# Substitutions in a nanobody against a bacterial short chain dehydrogenase-like protein

The target was a bacterial short chain dehydrogenase-like proteobacteria domain-containing protein.

Target sequence: MAQAVLRVDSLPASAVEAANTFHTEYLPQAVDLLEGDADNLVIVMPAAFYDHADWRRALARDLARAHTPIRVNVIGSDDPDAVTAALAYCDKARGVTGHYLPLNSLGAGDPLASSG

Starting nanobody, numbered sequentially along the chain: EVQLLESGGGEVQPGGSLRLSCAASGFTLSDYGMSWYRQAPGKQREWVSTISSSGRTYYAESVKGRFTISRDNAKNTLYLQMSSLRAEDTAVYYCAKPKNRKTVVIGSGDDIDYWGQGTLVTVKP

Computed backbone of the complex, before any changes:
Amino acid sequence: MAQAVLRVDSLPASAVEAANTFHTEYLPQAVDLLEGDADNLVIVMPAAFYDHADWRRALARDLARAHTPIRVNVIGSDDPDAVTAALAYCDKARGVTGHYLPLNSLGAGDPLASSG
Amino acid sequence: EVQLLESGGGEVQPGGSLRLSCAASGFTLSDYGMSWYRQAPGKQREWVSTISSSGRTYYAESVKGRFTISRDNAKNTLYLQMSSLRAEDTAVYYCAKPKNRKTVVIGSGDDIDYWGQGTLVTVKP
Repeated sequence: MAQAVLRVDSLPASAVEAANTFHTEYLPQAVDLLEGDADNLVIVMPAAFYDHADWRRALARDLARAHTPIRVNVIGSDDPDAVTAALAYCDKARGVTGHYLPLNSLGAGDPLASSG
Repeated sequence: EVQLLESGGGEVQPGGSLRLSCAASGFTLSDYGMSWYRQAPGKQREWVSTISSSGRTYYAESVKGRFTISRDNAKNTLYLQMSSLRAEDTAVYYCAKPKNRKTVVIGSGDDIDYWGQGTLVTVKP
């Protein structure tokens, strides 16, 4: 099994501008990887506020649909250890595709980090 | 012990050609998605090209059609054939090995396990 990883260095803080920058500057590389022989692609983006979730999820879903049976997921995180773990998860989890995974830096096992 | 040893850099005129080599030891090169990166003076290291473990090739937009990545599995050696060289191609070129087998990485070098020492390519103005 082969995993392809596209690492996005930086994106604008505005969700609209970030989506535009990704589709203009990074999407051709993502498509190149999807036309290769990997069985899954993970796009790793910097952590972002909640208002980026819709465009990131749509991206993962649209790419996964367009390139079946290749699985496509998006990770959002600035934590290298969390990214490493999520890459391993995506590589093994054959049913996981079309998802945006914003990763918590702490608080494992508590998806409602309201106390944080 | 993993080693990556680049050679083939030098001075060249605009429009010229060079072939870079990276002799790998301590691991089987064909098990990995191997990459070339470059760093121009005063700039960040940037991704240039990758060849997957299966042999599929990928290129940065700035070098597409001018550079060709290849490998010789019997010699455990990675190559970069550079053609139509321009002044903006002047940089130290690095051979790069990622941590994980069969993984293809494009973009920042955060996932790179080992780097070569680099070989300087200078394209005269």

All structures and binding changes described here were predicted by a computational model, not measured.

## 1. Tyr58→Phe + Asp110→Tyr

In the starting nanobody, the first baseline, Tyr58 of CDR2 lay against the target's helical Asp32 and Leu33, while Asp110 of CDR3 formed a salt bridge with target Arg7. Replacing both was computed to be strongly unfavorable, and no reliable binding arrangement emerged. Losing the charge pair, the tyrosine hydroxyl or both could have been responsible.

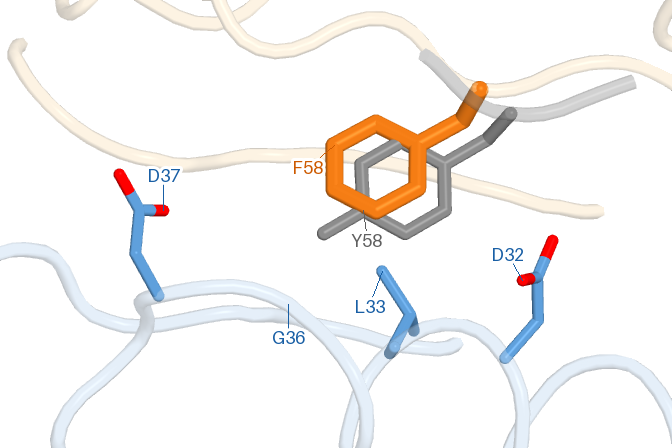
Tyr58→Phe, with the old side chain in gray, the new one in orange, and target Asp32, Leu33, Gly36 and Asp37 in blue. In every panel, a dashed line is a polar contact in that particular model; some don't hold up in repeat predictions, and the text doesn't count them.

## 2. Ile106→Trp

Ile106 of CDR3 hydrogen-bonded, backbone to backbone, with Val5 and Arg7 in a target strand, and its side chain met target Leu6, Gln29 and Leu33. Tryptophan was computed to be highly unfavorable. The nanobody could no longer be placed with confidence, probably because the indole was too large for the space between strand and helix.

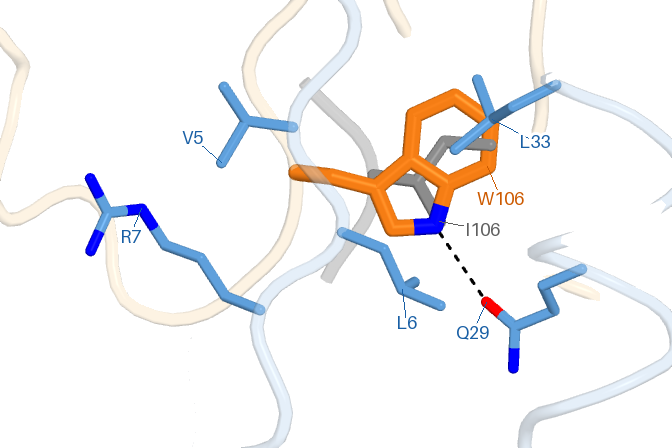
Ile106→Trp among target Val5, Leu6, Arg7, Gln29 and Leu33.

## 3. Gly33→Ser + Val105→Ile

Gly33 of CDR1 had no persistent contact with the target, and Val105 of CDR3 only grazed target Val5. The pair was computed to be roughly neutral, so the baseline stood. Ser33 stayed off the target and Ile105 still grazed Val5, while the binder's Lys102 lost its packing against target Ala2.

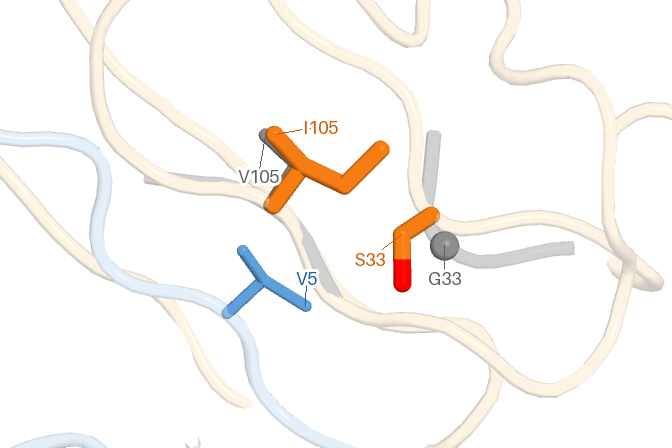
Gly33→Ser + Val105→Ile, shown with target Val5.

## 4. Val105→Ile

This variant changed only Val105, with its light touch on target Val5. The substitution was computed to be favorable and entered the baseline. Ile105 itself made little more contact, but the binder's Ser108 gained a hydrogen bond to target Arg7. A larger β-branched residue may have helped settle the loop along the target strand. By comparison, Gly33→Ser appeared to have cancelled this benefit in variant 3.

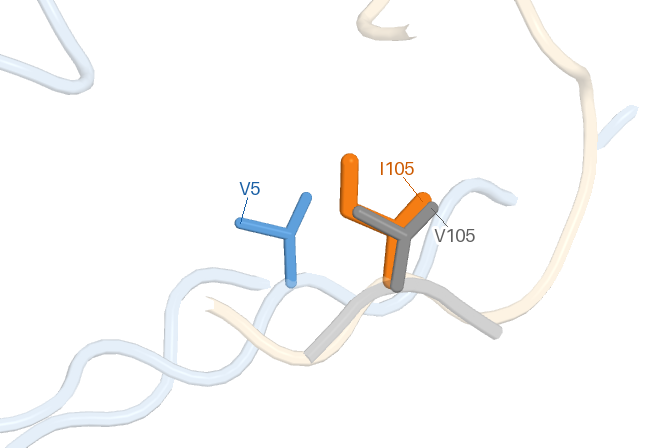
Val105→Ile beside target Val5.

## 5. Ile105→Val + Asp111→Ser

Ile105, next to target Val5, reverted to valine, and serine replaced CDR3's Asp111, which brushed target Val5, Arg7 and Leu87. Together they were computed to be unfavorable. Ser111 did hydrogen-bond to Arg7, but the variant gave up both the useful isoleucine and a negative charge near that arginine. The reversion alone might have accounted for the loss.

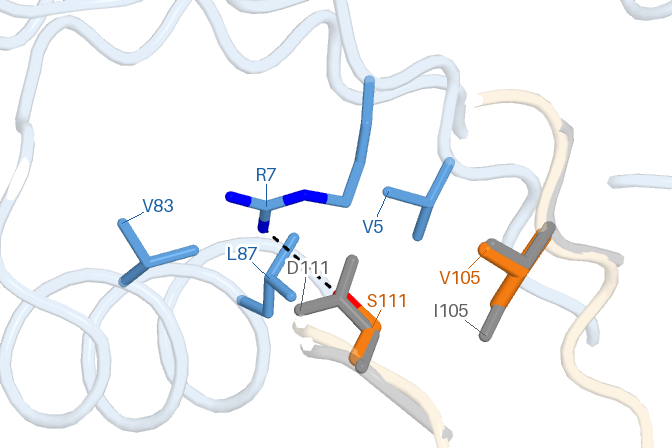
Ile105→Val + Asp111→Ser with target Val5, Arg7, Val83 and Leu87.

## 6. Ile105→Glu + Ile106→Val

The binder's Ile105 skimmed target Val5, while Ile106 paired with the target strand and rested on Leu6 and Leu33. Changing both was computed to be very unfavorable, leaving no dependable complex. Glutamate would have put a charge beside a hydrophobic side chain, and valine would have reached less far toward the leucines; either could have undermined the strand pairing.

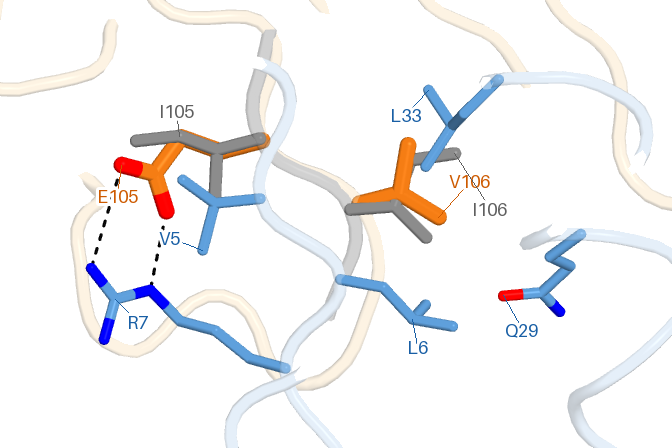
Ile105→Glu + Ile106→Val with target Val5, Leu6, Arg7, Gln29 and Leu33.

## 7. Lys102→Tyr

Lys102 of CDR3 leaned on Ala2 near the target's N-terminus. A tyrosine here was computed to be unfavorable, even though it kept that contact and added a main-chain hydrogen bond with target Gln3. The contacts did not explain the loss, though lysine's charge or flexibility may have mattered.

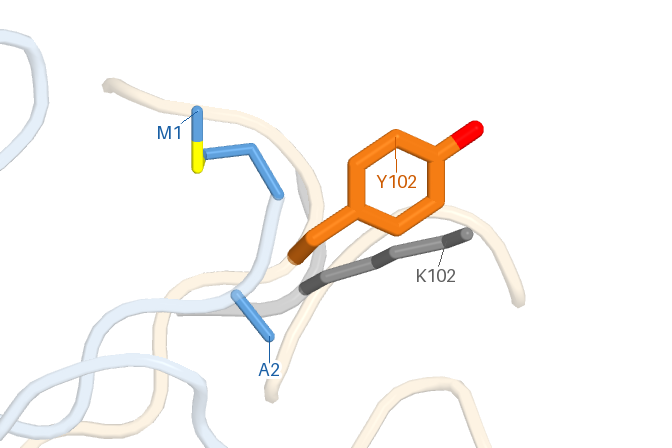
Lys102→Tyr near target Met1 and Ala2.

## 8. Lys102→Leu

The same lysine, resting on target Ala2, next became leucine. This was computed to be strongly unfavorable, yet Leu102 packed against both Met1 and Ala2 of the target. Both uncharged replacements had thus added contacts and fared worse, which suggested that a flexible, positive side chain suited this acidic target.

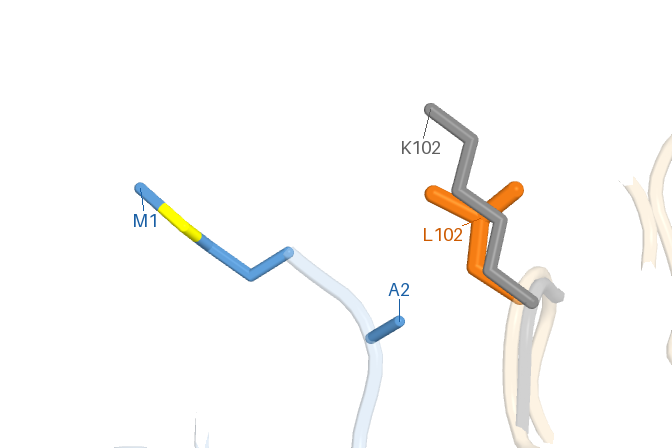
Lys102→Leu near target Met1 and Ala2.

## 9. Gly107→Glu + Ser108→Gly

In CDR3, Gly107 lightly touched target Arg7 and Asp9, and Ser108 hydrogen-bonded to Arg7 and, through its backbone, to Asp9. The double substitution was computed to be severely unfavorable, with no trustworthy placement of the nanobody. Glutamate may have crowded the loop or repelled Asp9, while glycine removed the serine hydroxyl and could have loosened the backbone.

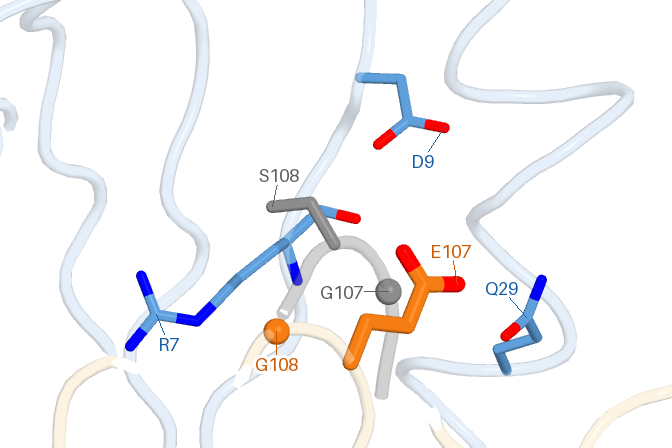
Gly107→Glu + Ser108→Gly with target Arg7, Asp9 and Gln29.

## 10. Thr103→Tyr

Thr103 of CDR3 made only glancing contact with target Gln3 and Val5. Its replacement was computed to be unfavorable. Tyr103 nevertheless packed against target Gln3, Val5 and Leu87, and the binder's Lys102 gained a backbone hydrogen bond with Gln3 and a salt bridge with target Asp91. These gains left the result unexplained; perhaps threonine's preference for an extended backbone counted for more.

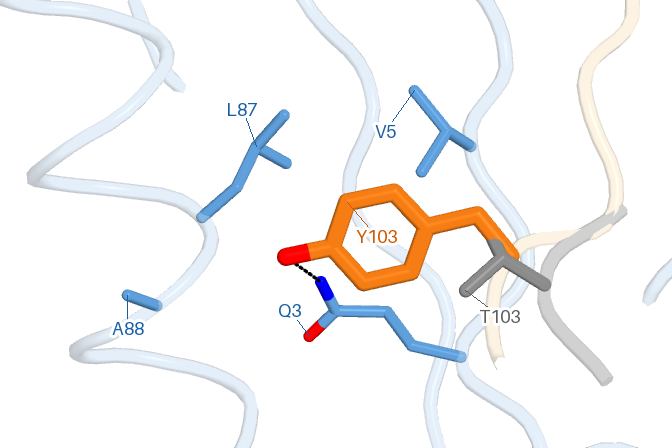
Thr103→Tyr with target Gln3, Val5, Leu87 and Ala88.

## 11. Tyr58→Lys + Tyr59→Gly

Of these adjacent CDR2 tyrosines, Tyr58 covered target Asp32 and Leu33, and Tyr59 just reached target Gln29. Removing both rings was computed to be highly unfavorable, and the binding geometry became uncertain. Lysine might have paired with Asp32, but any such benefit was probably outweighed by lost aromatic packing or by glycine destabilizing the nanobody's own strand.

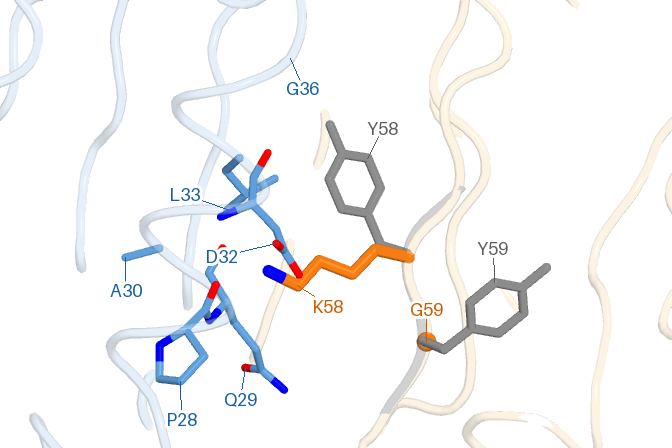
Tyr58→Lys + Tyr59→Gly, laid onto the baseline's pose, with target residues including Gln29, Asp32 and Leu33.

## 12. Lys99→Arg

Lys99 of CDR3 had no lasting contact with the target. Arginine was computed to be essentially neutral and was not kept. It just reached target Thr84, and a marginal contact with no change in charge presumably altered little.

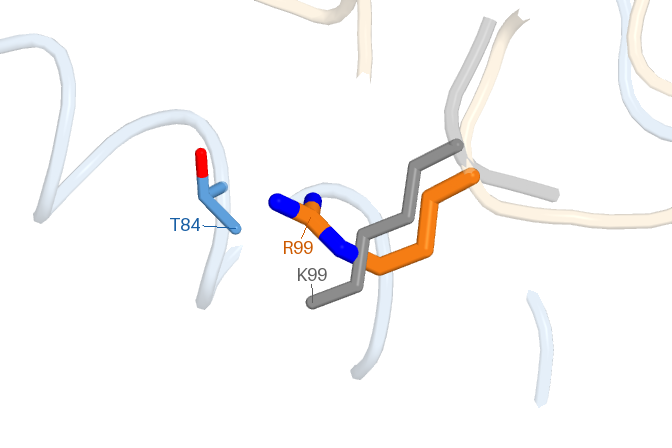
Lys99→Arg with target Thr84.

## 13. Val104→Ile + Asp110→Glu

The binder's Val104 shared backbone hydrogen bonds with target Gln3 and Val5 and touched Leu33, while its Asp110 lay against target Arg7 in a salt bridge. Adding a carbon to each was computed to be favorable, and both substitutions joined the baseline. Each position retained its contacts, and Ile104 also reached target Ala4, although the binder's Ser108 lost its hydrogen bond to Arg7. Fuller hydrophobic packing was a plausible cause, but neither substitution was tested alone.

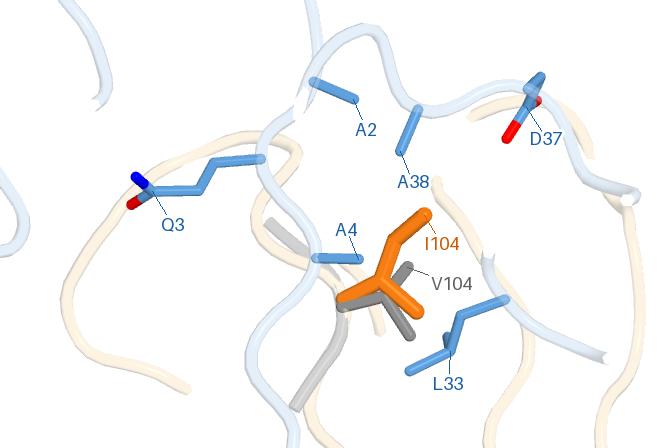
Val104→Ile with target residues including Gln3, Ala4 and Leu33.

## 14. Tyr58→Ser + Glu110→Leu

On the binder, Tyr58 still sat on target Asp32 and Leu33, and Glu110 paired with target Arg7. This variant was computed to be strongly unfavorable and gave no convincing complex. As in variant 1, the tyrosine and the acid disappeared together, so weaker packing on the helix could not be separated from loss of the salt bridge.

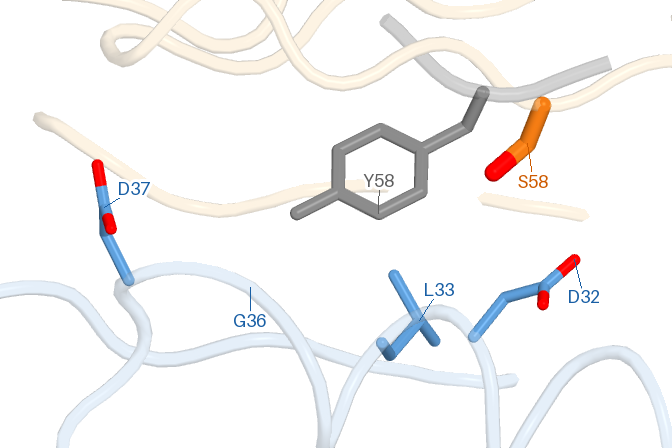
Tyr58→Ser with target Asp32, Leu33, Gly36 and Asp37.

## 15. Ser52→Arg

Ser52 of CDR2 was in faint contact with Asp37 in a target loop. Arginine there was computed to be very unfavorable, and no well-defined binding mode remained. Despite its complementary charge, the long side chain probably lacked room where CDR2 approached that loop.

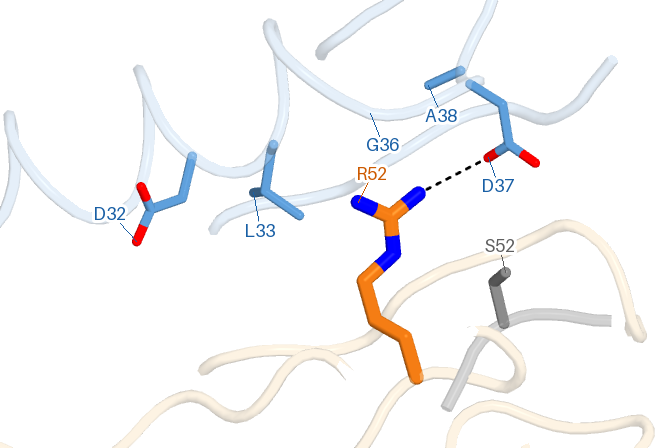
Ser52→Arg with target Asp32, Leu33, Gly36, Asp37 and Ala38.

## 16. Thr57→Ala

Thr57 made no consistent target contact, though it lay between CDR2's interface residues Arg56 and Tyr58. Trimming it to alanine was computed to be favorable, and this became the baseline. Ala57 did not engage the target either, so any benefit was presumably indirect, perhaps through the conformation of CDR2.

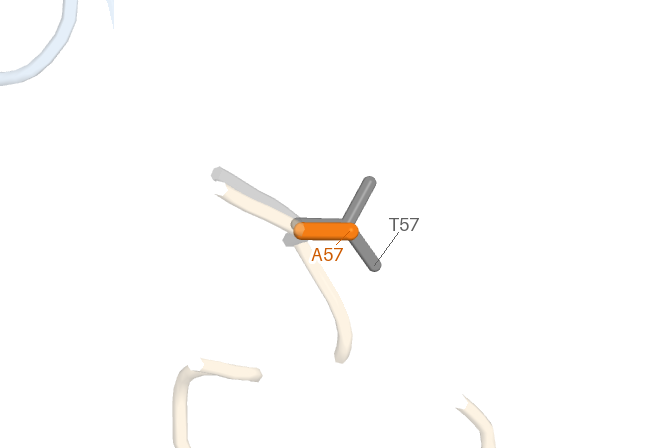
Thr57→Ala, with no target residue close enough to be drawn.

## 17. Leu29→Phe + Lys99→Arg

Neither Leu29 of CDR1 nor Lys99 of CDR3 held a stable contact with the target. The combination was computed to be favorable and was carried forward. Phe29 stayed off the interface, and Arg99 only brushed target Thr84, so the contacts offered little explanation. Arginine's earlier neutrality hinted that Phe29 helped, perhaps by packing within the nanobody, but the baseline had since changed and Phe29 was never tested alone.

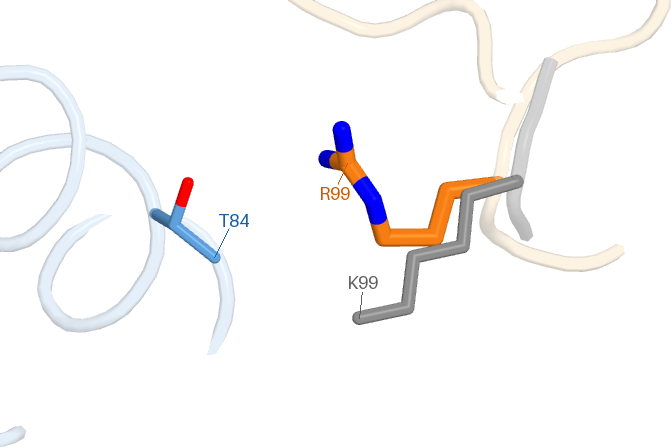
Lys99→Arg beside target Thr84.

## The final design

Variant 17 was the best overall, with predicted binding far more favorable than at the start. It carried Leu29→Phe + Thr57→Ala + Lys99→Arg + Val104→Ile + Val105→Ile + Asp110→Glu.

Final sequence: EVQLLESGGGEVQPGGSLRLSCAASGFTFSDYGMSWYRQAPGKQREWVSTISSSGRAYYAESVKGRFTISRDNAKNTLYLQMSSLRAEDTAVYYCAKPRNRKTIIIGSGEDIDYWGQGTLVTVKP

In its confidently modelled interface, the binder's Ile105 packed against target Val5, and Ser52 joined Ser54 in hydrogen-bonding to target Asp37. The salt bridge to target Arg7 now came from the binder's Asp111, with Glu110 lying against the same arginine.

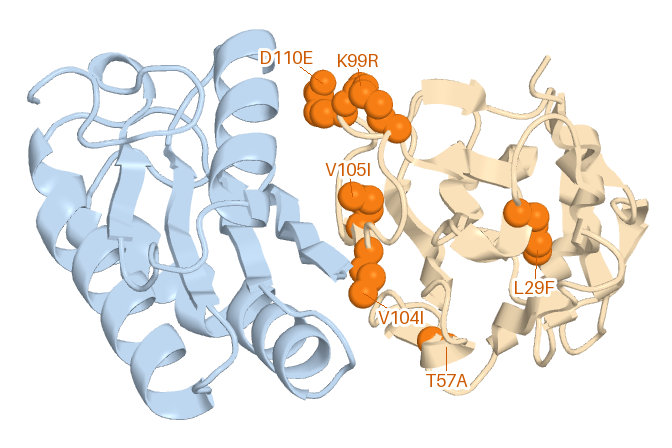
The final complex, with the target in pale blue, the binder in pale orange and side chains that differ from the start as orange spheres.

## What this target wants from a binder

The predictions favored a CDR3 that paired its backbone with the target strand from Gln3 to Arg7. Isoleucine at binder positions 104 to 106 suited this arrangement, with 104 and 106 reaching target Leu33 and 105 resting on Val5. Around this core, they preferred lysine at 102, threonine at 103, the original Gly107 and Ser108, and acids at 110 and 111 near target Arg7.

Along the target helix and adjoining loop, the favored designs kept Tyr58 on target Asp32 and Leu33, framework Lys64 paired with Asp32, Arg56 bonded to the backbone of target Glu35, and small polar serines at 52 and 54 beside target Asp37. Binder positions 54, 56 and 64 were never varied, and 58, 107, 108, 110 and 111 changed only in pairs, so their requirements were less certain.

The predictions disfavored bulky residues at binder positions 52 and 106, as well as variants that removed an acid near target Arg7. Extra contacts at 102 and 103 did not improve predicted binding; the gains came from modest changes within and around the existing interface.